# A helical minibinder against an anti-sigma factor antagonist

## The starting interface

The target is an anti-sigma factor antagonist from Silvanigrellaceae, possibly one domain of it, and the binder has 84 residues. All structures and binding effects described here are computed, not measured.

Target: MLYINHSLKEKTLNFDCDGSLDIESFENFDKYFTGNYDKSFETIIINLKKVNYISSVGLRSLLRCAKQVYSDKNKIFLKVENEMVKNIITLSGFCKILPFIED

Starting binder: MSRKQRRRIRRLRRLIREVERETGRRFPGIEEMSEEELWVLLLFKSLSLPDEIFAAVIEEEEELGPEPPPYDGEREEIIERYAQ

This is the structural model for those sequences.
Amino acid sequence: MLYINHSLKEKTLNFDCDGSLDIESFENFDKYFTGNYDKSFETIIINLKKVNYISSVGLRSLLRCAKQVYSDKNKIFLKVENEMVKNIITLSGFCKILPFIED
Amino acid sequence: MSRKQRRRIRRLRRLIREVERETGRRFPGIEEMSEEELWVLLLFKSLSLPDEIFAAVIEEEEELGPEPPPYDGEREEIIERYAQ
């Protein structure tokens, strides 16, 4: 189960995610992102601080978001607090494309 | 260039050639690419693979590398180049 909200401040678009990003939720995440992102937003933050699980299909969804944002010459960052999720993203090398940002 | 870095570059090239085989596409210039270029290319092009194969590519990278360095602008230019 994944609950998603978004908010805008200037040209920064935040996606606040709560739950698990996995086989059951990744399509909802993809649709929500595509429905709310456009290239006029210069900075995208995907807030995973309340996400306690991410699978390989979830990582794939994050990578799809990054590909679109970078192809538009914009920037994307992650906020992560769960140590298991942080370790998965770090060990998979996704930090090179989806750098972490602090509050 | 260190012995470990040479091994990582060879492994990244091998994985990219596997992506070429699975997709039927050729990626020119692999032999001239930096380690960071090879990794970014691999990540973005592996998106066209089936989920099981994508997961295997990610698992192999987890065995390879130390944590990547912090974000910088040079990496951003590389990422933008291969995101197309």
């Amino acid at each position: 189960m994944l609950y998603i909200n978004h908010s805008l401040k200037e040209k920064t678009l935040n996606f606040d995610c709560d739950g698990s990003l996995d086989i059951e939720s990744f399509e909802n995440f993809d649709k929500y992102f595509t429905g709310n992102y456009d290239k006029s937003f210069e900075t995208i933050i995907i807030n995973l601080k309340k996400v306690n699980y991410i699978s390989s299909v979830g990582l794939r969804s994050l990578l799809r978001c990054a590909k679109q944002v970078y192809s538009d010459k914009n920037k994307i960052f992650l906020k992560v607090e769960n140590e298991m999720v942080k370790n998965i993203i770090t060990l998979s090398g996704f930090c090179k494309i989806l750098p972490f940002i602090e509050d | 260039m260190s012995r470990k870095q040479r091994r990582r570059i060879r492994r990244l090239r091998r994985l990219i050639r596997e992506v070429e085989r699975e997709t039927g596409r050729r990626f020119p210039g692999i032999e001239e690419m930096s380690e960071e270029e090879l990794w970014v290319l691999l990540l973005f092009k592996s998106l066209s693979l089936p989920d099981e194969i994508f997961a295997a590519v990610i698992e192999e990278e987890e065995e390879l590398g130390p944590e990547p360095p912090p974000y910088d602008g040079e990496r951003e230019e590389i990422i933008e180049r291969y995101a197309q």

The binder rests on a largely helical surface. Leu43, Phe44 and Leu47 of its helix 2, with Phe54 and Ile58 of helix 3, cover the target's hydrophobic Leu63, Phe94 and Ile97. Binder Asp51 forms a salt bridge with target Arg60, while helix 4 runs past target Lys96, Tyr70 and Lys67.

Each design is built on the baseline, the best sequence so far, and compared with it.

## Helices 2 and 3 and the binder's loops

The first design is F54I/E67D/Q84E. Binder Phe54 lies against target Arg60 and Leu63, Glu67 grazes Thr90, and Gln84 meets Ser71. The design ranks far lower, with no reliable placement on the target. Losing the central aromatic ring may contribute, but the swaps cannot be separated.

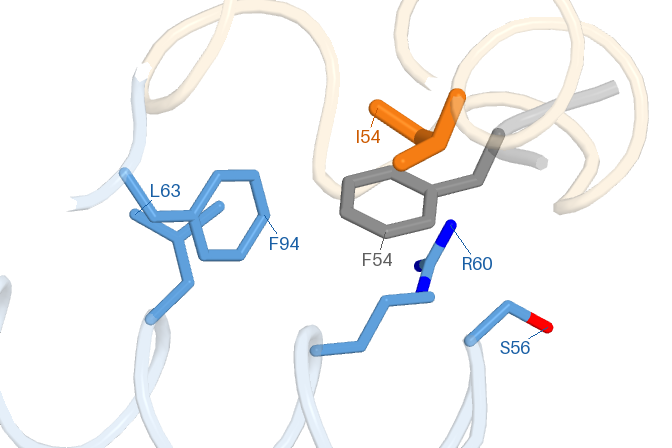
F54I near target Ser56, Arg60, Leu63 and Phe94, with the old side chain gray, the new one orange and target residues blue. In every panel, a dashed line is a polar contact in that particular model; the description keeps to bonds found in a majority of the models.

L43E/L47F changes two leucines: Leu43 covers target Leu63, Phe94 and Ile97, while Leu47 touches Leu63 and Arg64 and hydrogen-bonds to Arg60 through its backbone. This is a much poorer predicted binder, and its position is uncertain. Burying a carboxylate among hydrophobic groups is probably costly, and Phe47 may add crowding.

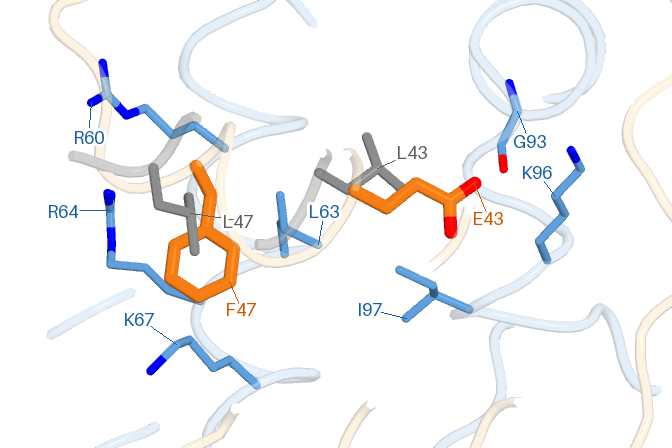
L43E/L47F laid onto the earlier pose, near target Arg60, Leu63, Arg64 and Ile97.

I53K replaces a helix 3 residue that makes no lasting contact with the target. The predicted effect is positive, and this design becomes the baseline. Lys53 also stays clear of the target, so contacts do not explain the gain.

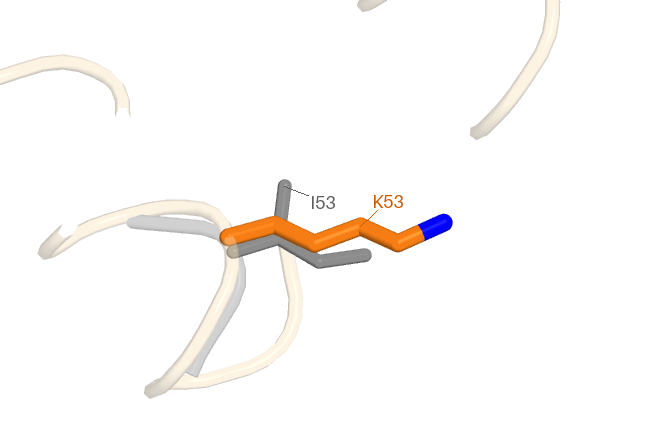
I53K, with no target residue near enough to be drawn.

## The rim, from target Lys96 to Leu91

In E60Q/E61A/R75Y, binder Glu60 is off the interface, Glu61 brushes target Leu91 and Ser92, and Arg75 lies against Lys96. The design ranks higher, and all three swaps are kept. Tyr75 retains the Lys96 contact and hydrogen-bonds to its backbone. Binder Glu67 gains a backbone hydrogen bond to that lysine, and binder Arg8 no longer approaches it, although Gln84 loses a bond to target Ser71. Less positive charge around Lys96 plausibly helps, but no swap is tested alone.

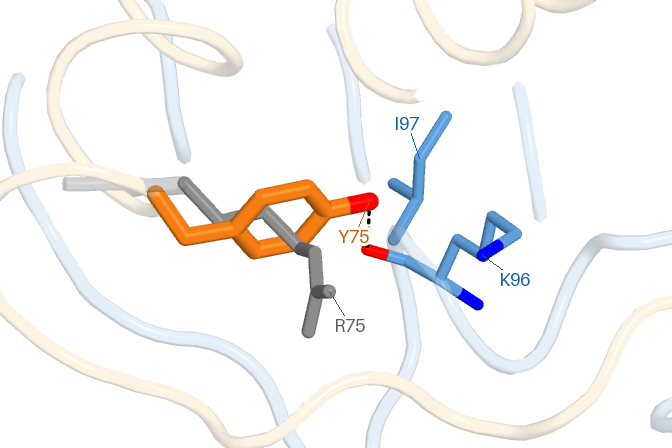
R75Y beside target Lys96 and Ile97.

L49W/Y71D/I79W alters Leu49, whose backbone bonds to target Arg60; Tyr71, which meets Cys95, Lys96 and Pro99; and Ile79, which touches Tyr70 and Ile97. It is expected to be a far weaker binder and is set aside. No dependable complex emerges, perhaps because the tryptophans are too bulky or Asp71 removes a useful ring.

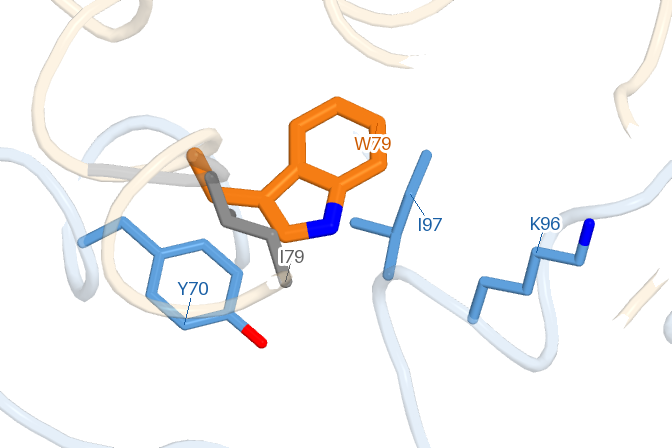
I79W beside target Tyr70, Lys96 and Ile97.

Next is S46M/E62A. Binder Ser46 skims target Arg60 and Leu63, and Glu62 rests on Leu91 and Ser92. The pair is expected to help and enters the baseline. Met46 reaches target Leu63 as binder Leu43 and Phe44 leave it, Ala62 keeps the Leu91 contact, and binder Ile58 gains Ser56 and Leu59. Replacing polar groups with nonpolar ones may suit these leucines, though the credit cannot be divided.

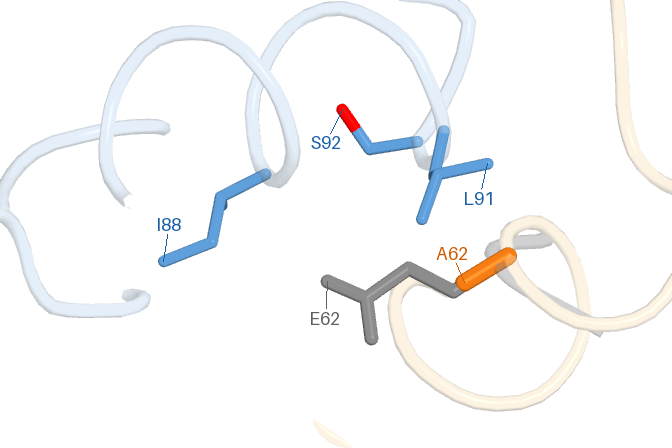
E62A near target Ile88, Leu91 and Ser92.

## The hydrophobic centre and helix 4

F54H/A83V/Q84A changes Phe54, now against target Ser56, Arg60 and Leu63, and two terminal residues whose backbones bond to Lys67. Binder Ala83 also touches Tyr70 and Ser71. The design ranks far lower and has no well-defined binding position. Histidine may be too polar for the centre, but the terminal swaps could also matter.

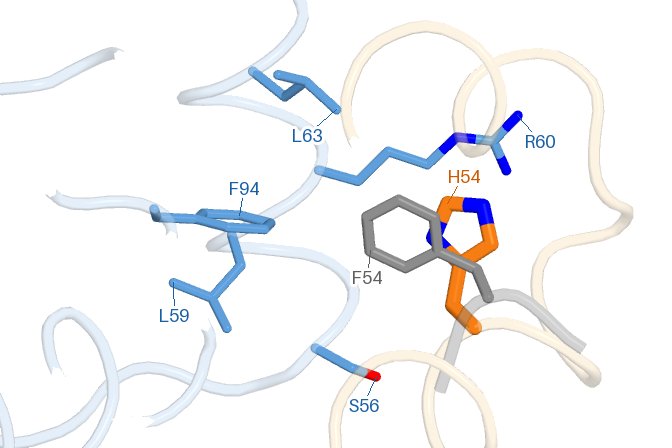
F54H among target Ser56, Leu59, Arg60, Leu63 and Phe94.

L43E/L47K/I58L involves Leu43, on target Gly93, Phe94 and Ile97; Leu47, on Leu63, Arg64 and Lys67; and Ile58, on Ser56, Leu59 and Phe94. The predicted effect is strongly negative, and the docking is unresolved. Besides the charge at position 43, Lys47 would face a basic stretch of the target, where repulsion is likely.

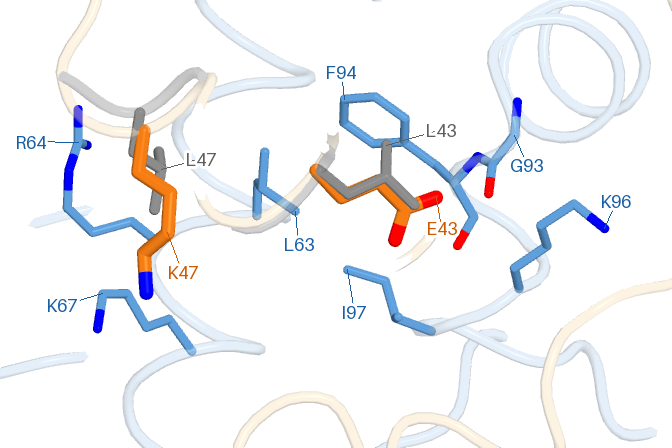
L43E/L47K laid onto the earlier pose, near target Leu63, Arg64, Lys67, Phe94 and Ile97.

In M46I/Y75F, Met46 starts against target Leu63, and Tyr75 is bonded to the Lys96 backbone. The result is a much poorer predicted binder that cannot be placed reliably. Phenylalanine lacks the hydroxyl for such a bond, and branched isoleucine may fit less easily than methionine; either could be responsible.

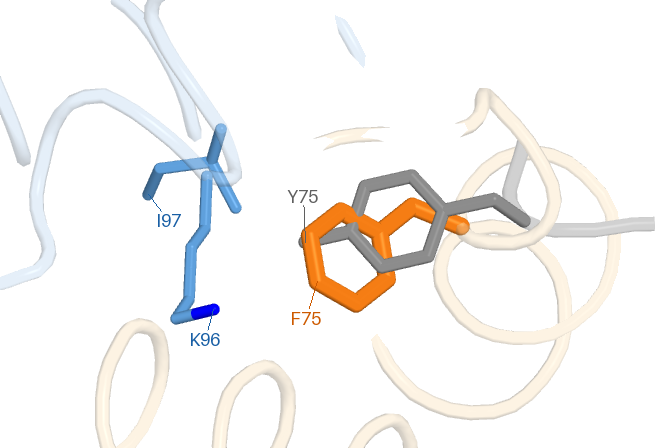
Y75F laid onto the earlier pose, beside target Lys96 and Ile97.

L43E/I58L revisits the two binder residues flanking target Phe94, leaving Leu47 intact. It is expected to hurt greatly. Here a complex is modelled: Glu43 lies against target Phe94 and Ile97, and Leu58 keeps the partners of Ile58. Glutamate on a hydrophobic surface is the likelier cause, since every design carrying L43E falls sharply, although it never appears alone.

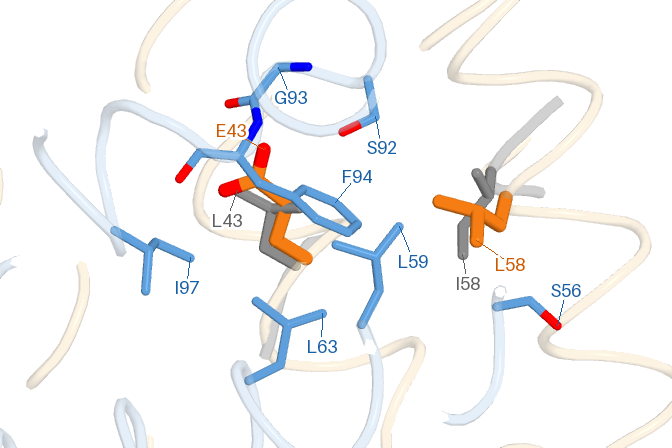
L43E/I58L near target Leu59, Leu63, Phe94 and Ile97.

## Around target Arg60

S48G/L49V changes the end of helix 2, where Ser48 lightly touches target Arg60 and the Leu49 backbone bonds to it. The design ranks far lower. Both interactions persist, so contacts offer no explanation; glycine and valine may instead unsettle the binder's own turn.

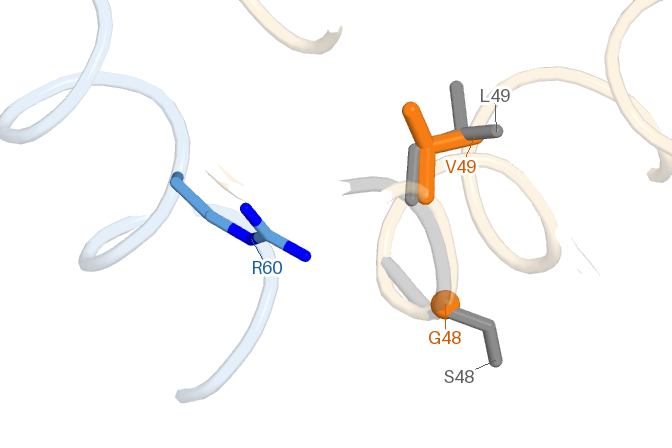
S48G/L49V beside target Arg60.

L49E/A62F/Q84Y replaces that same leucine, along with Ala62, against target Leu91, and Gln84, whose backbone bonds to Lys67. Predicted binding is far weaker, with no trustworthy arrangement of the two proteins. Phe62 may be too large, though Leu49 has now been replaced in three sharply poorer designs and may support the fold.

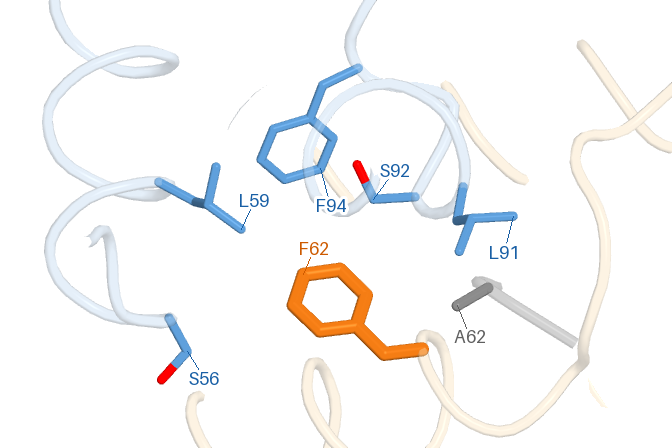
A62F near target Leu59, Leu91, Ser92 and Phe94.

F54A by itself removes the ring that touches target Ser56, Arg60 and Leu63. The predicted effect is negative, and the baseline stands. Ala54 reaches only Arg60, binder Ile58 loses Ser56 and Leu59, and the backbone bond to Arg60 shifts from binder Leu47 to Met46. The ring apparently fills space and helps seat helix 3, consistent with the other swaps here.

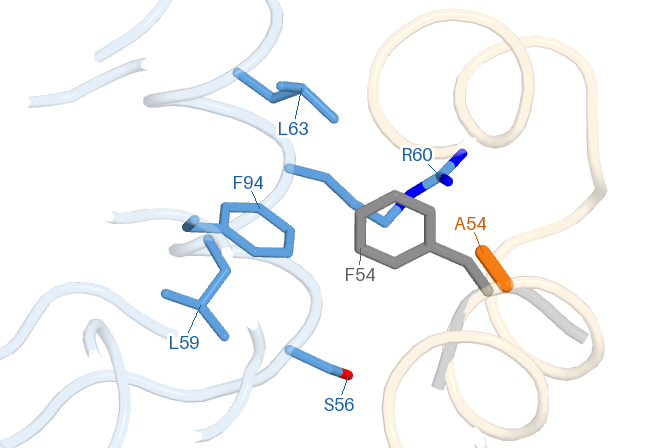
F54A among target Ser56, Leu59, Arg60, Leu63 and Phe94.

## The target's Leu91 to Pro99 segment

In K45G/P69V/Y71F, binder Lys45 has no persistent partner, Pro69 touches target Lys96, and Tyr71 touches Pro99. This is a better predicted binder and becomes the baseline. Gly45 remains out of contact, Val69 stays on Lys96, and Phe71 spans Lys96, Ile97 and Pro99. Binder Phe44 also regains target Leu63. Broader nonpolar contact may explain the gain, but the three swaps share the credit.

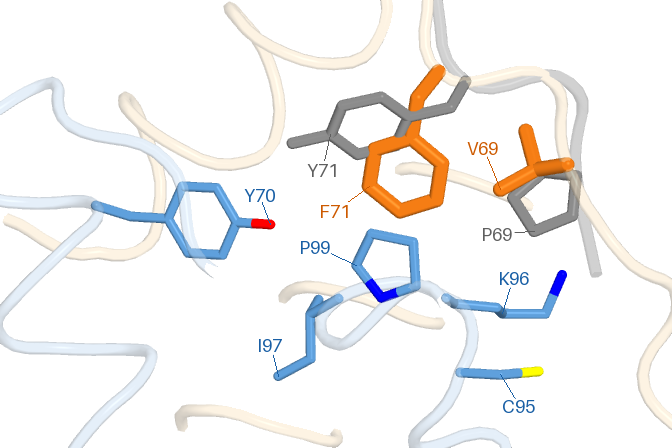
P69V/Y71F near target Cys95, Lys96, Ile97 and Pro99.

F71Y/A83L restores the hydroxyl to the ring on target Lys96, Ile97 and Pro99, and enlarges the alanine beside Tyr70 and Ser71. The design ranks about the same and is not adopted. Tyr71 trades its packing for a backbone-to-backbone hydrogen bond with Lys96, while Leu83 keeps only the backbone bond to target Lys67. The changes may offset each other, so phenylalanine is not shown to be essential.

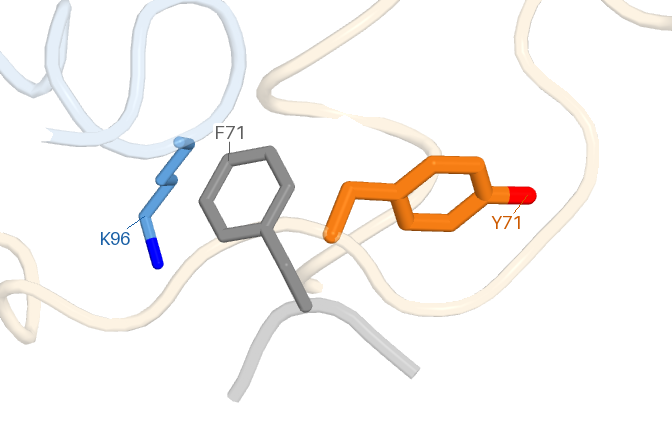
F71Y beside target Lys96, with the old binder laid onto the new pose.

W39Q/A62Q replaces Trp39, against target Lys96, and Ala62, against Leu91. It is expected to be a weaker binder. Gln39 only skirts Ser92 and Gly93. Gln62 gains a hydrogen bond to Ser92, but binder Ile58 loses target Ser56 and Leu59. The new bond seemingly cannot make up for the lost tryptophan contact or the shifted packing.

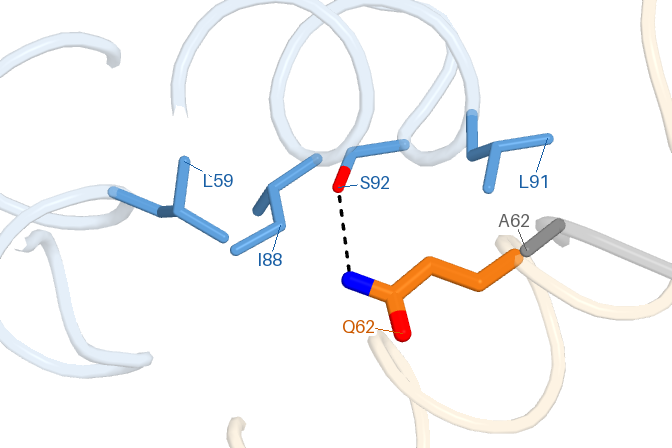
A62Q near target Leu59, Ile88, Leu91 and Ser92.

## The final complex

The best design carries K45G/S46M/I53K/E60Q/E61A/E62A/P69V/Y71F/R75Y. It ranks far higher than the start, and its interface is predicted with confidence.

Final binder: MSRKQRRRIRRLRRLIREVERETGRRFPGIEEMSEEELWVLLLFGMLSLPDEKFAAVIEQAAELGPEPVPFDGEYEEIIERYAQ

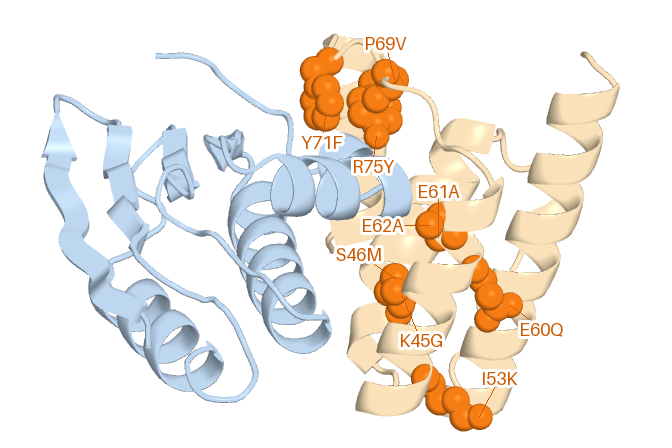
The final complex, with the target pale blue, the binder pale orange and side chains that differ from the start as orange spheres.

## What the target wants from a binder

The predictions favor nonpolar cover over target Leu59, Leu63, Phe94 and Ile97, supplied by binder Leu43, Phe44, Leu47, Phe54 and Ile58. Phenylalanine at position 54 has the most direct support. Target Arg60 is held by binder Asp51 and the backbones of Leu47 and Leu49, and designs that keep Leu49 fare best.

Around target Lys96, the predictions favor uncharged rings: Trp39, Phe or Tyr at position 71, and Tyr75 with its hydrogen bond. They also lean toward a small residue at position 62 and methionine at 46. Binder Ile79 and Ala83 cover target Tyr70, and Glu76 pairs with target Lys75.

The choices to avoid are charge at binder positions 43 and 47, a smaller or more polar residue at 54, and added bulk at 62 or 79. Most of these preferences are inferred from combined swaps and remain tentative.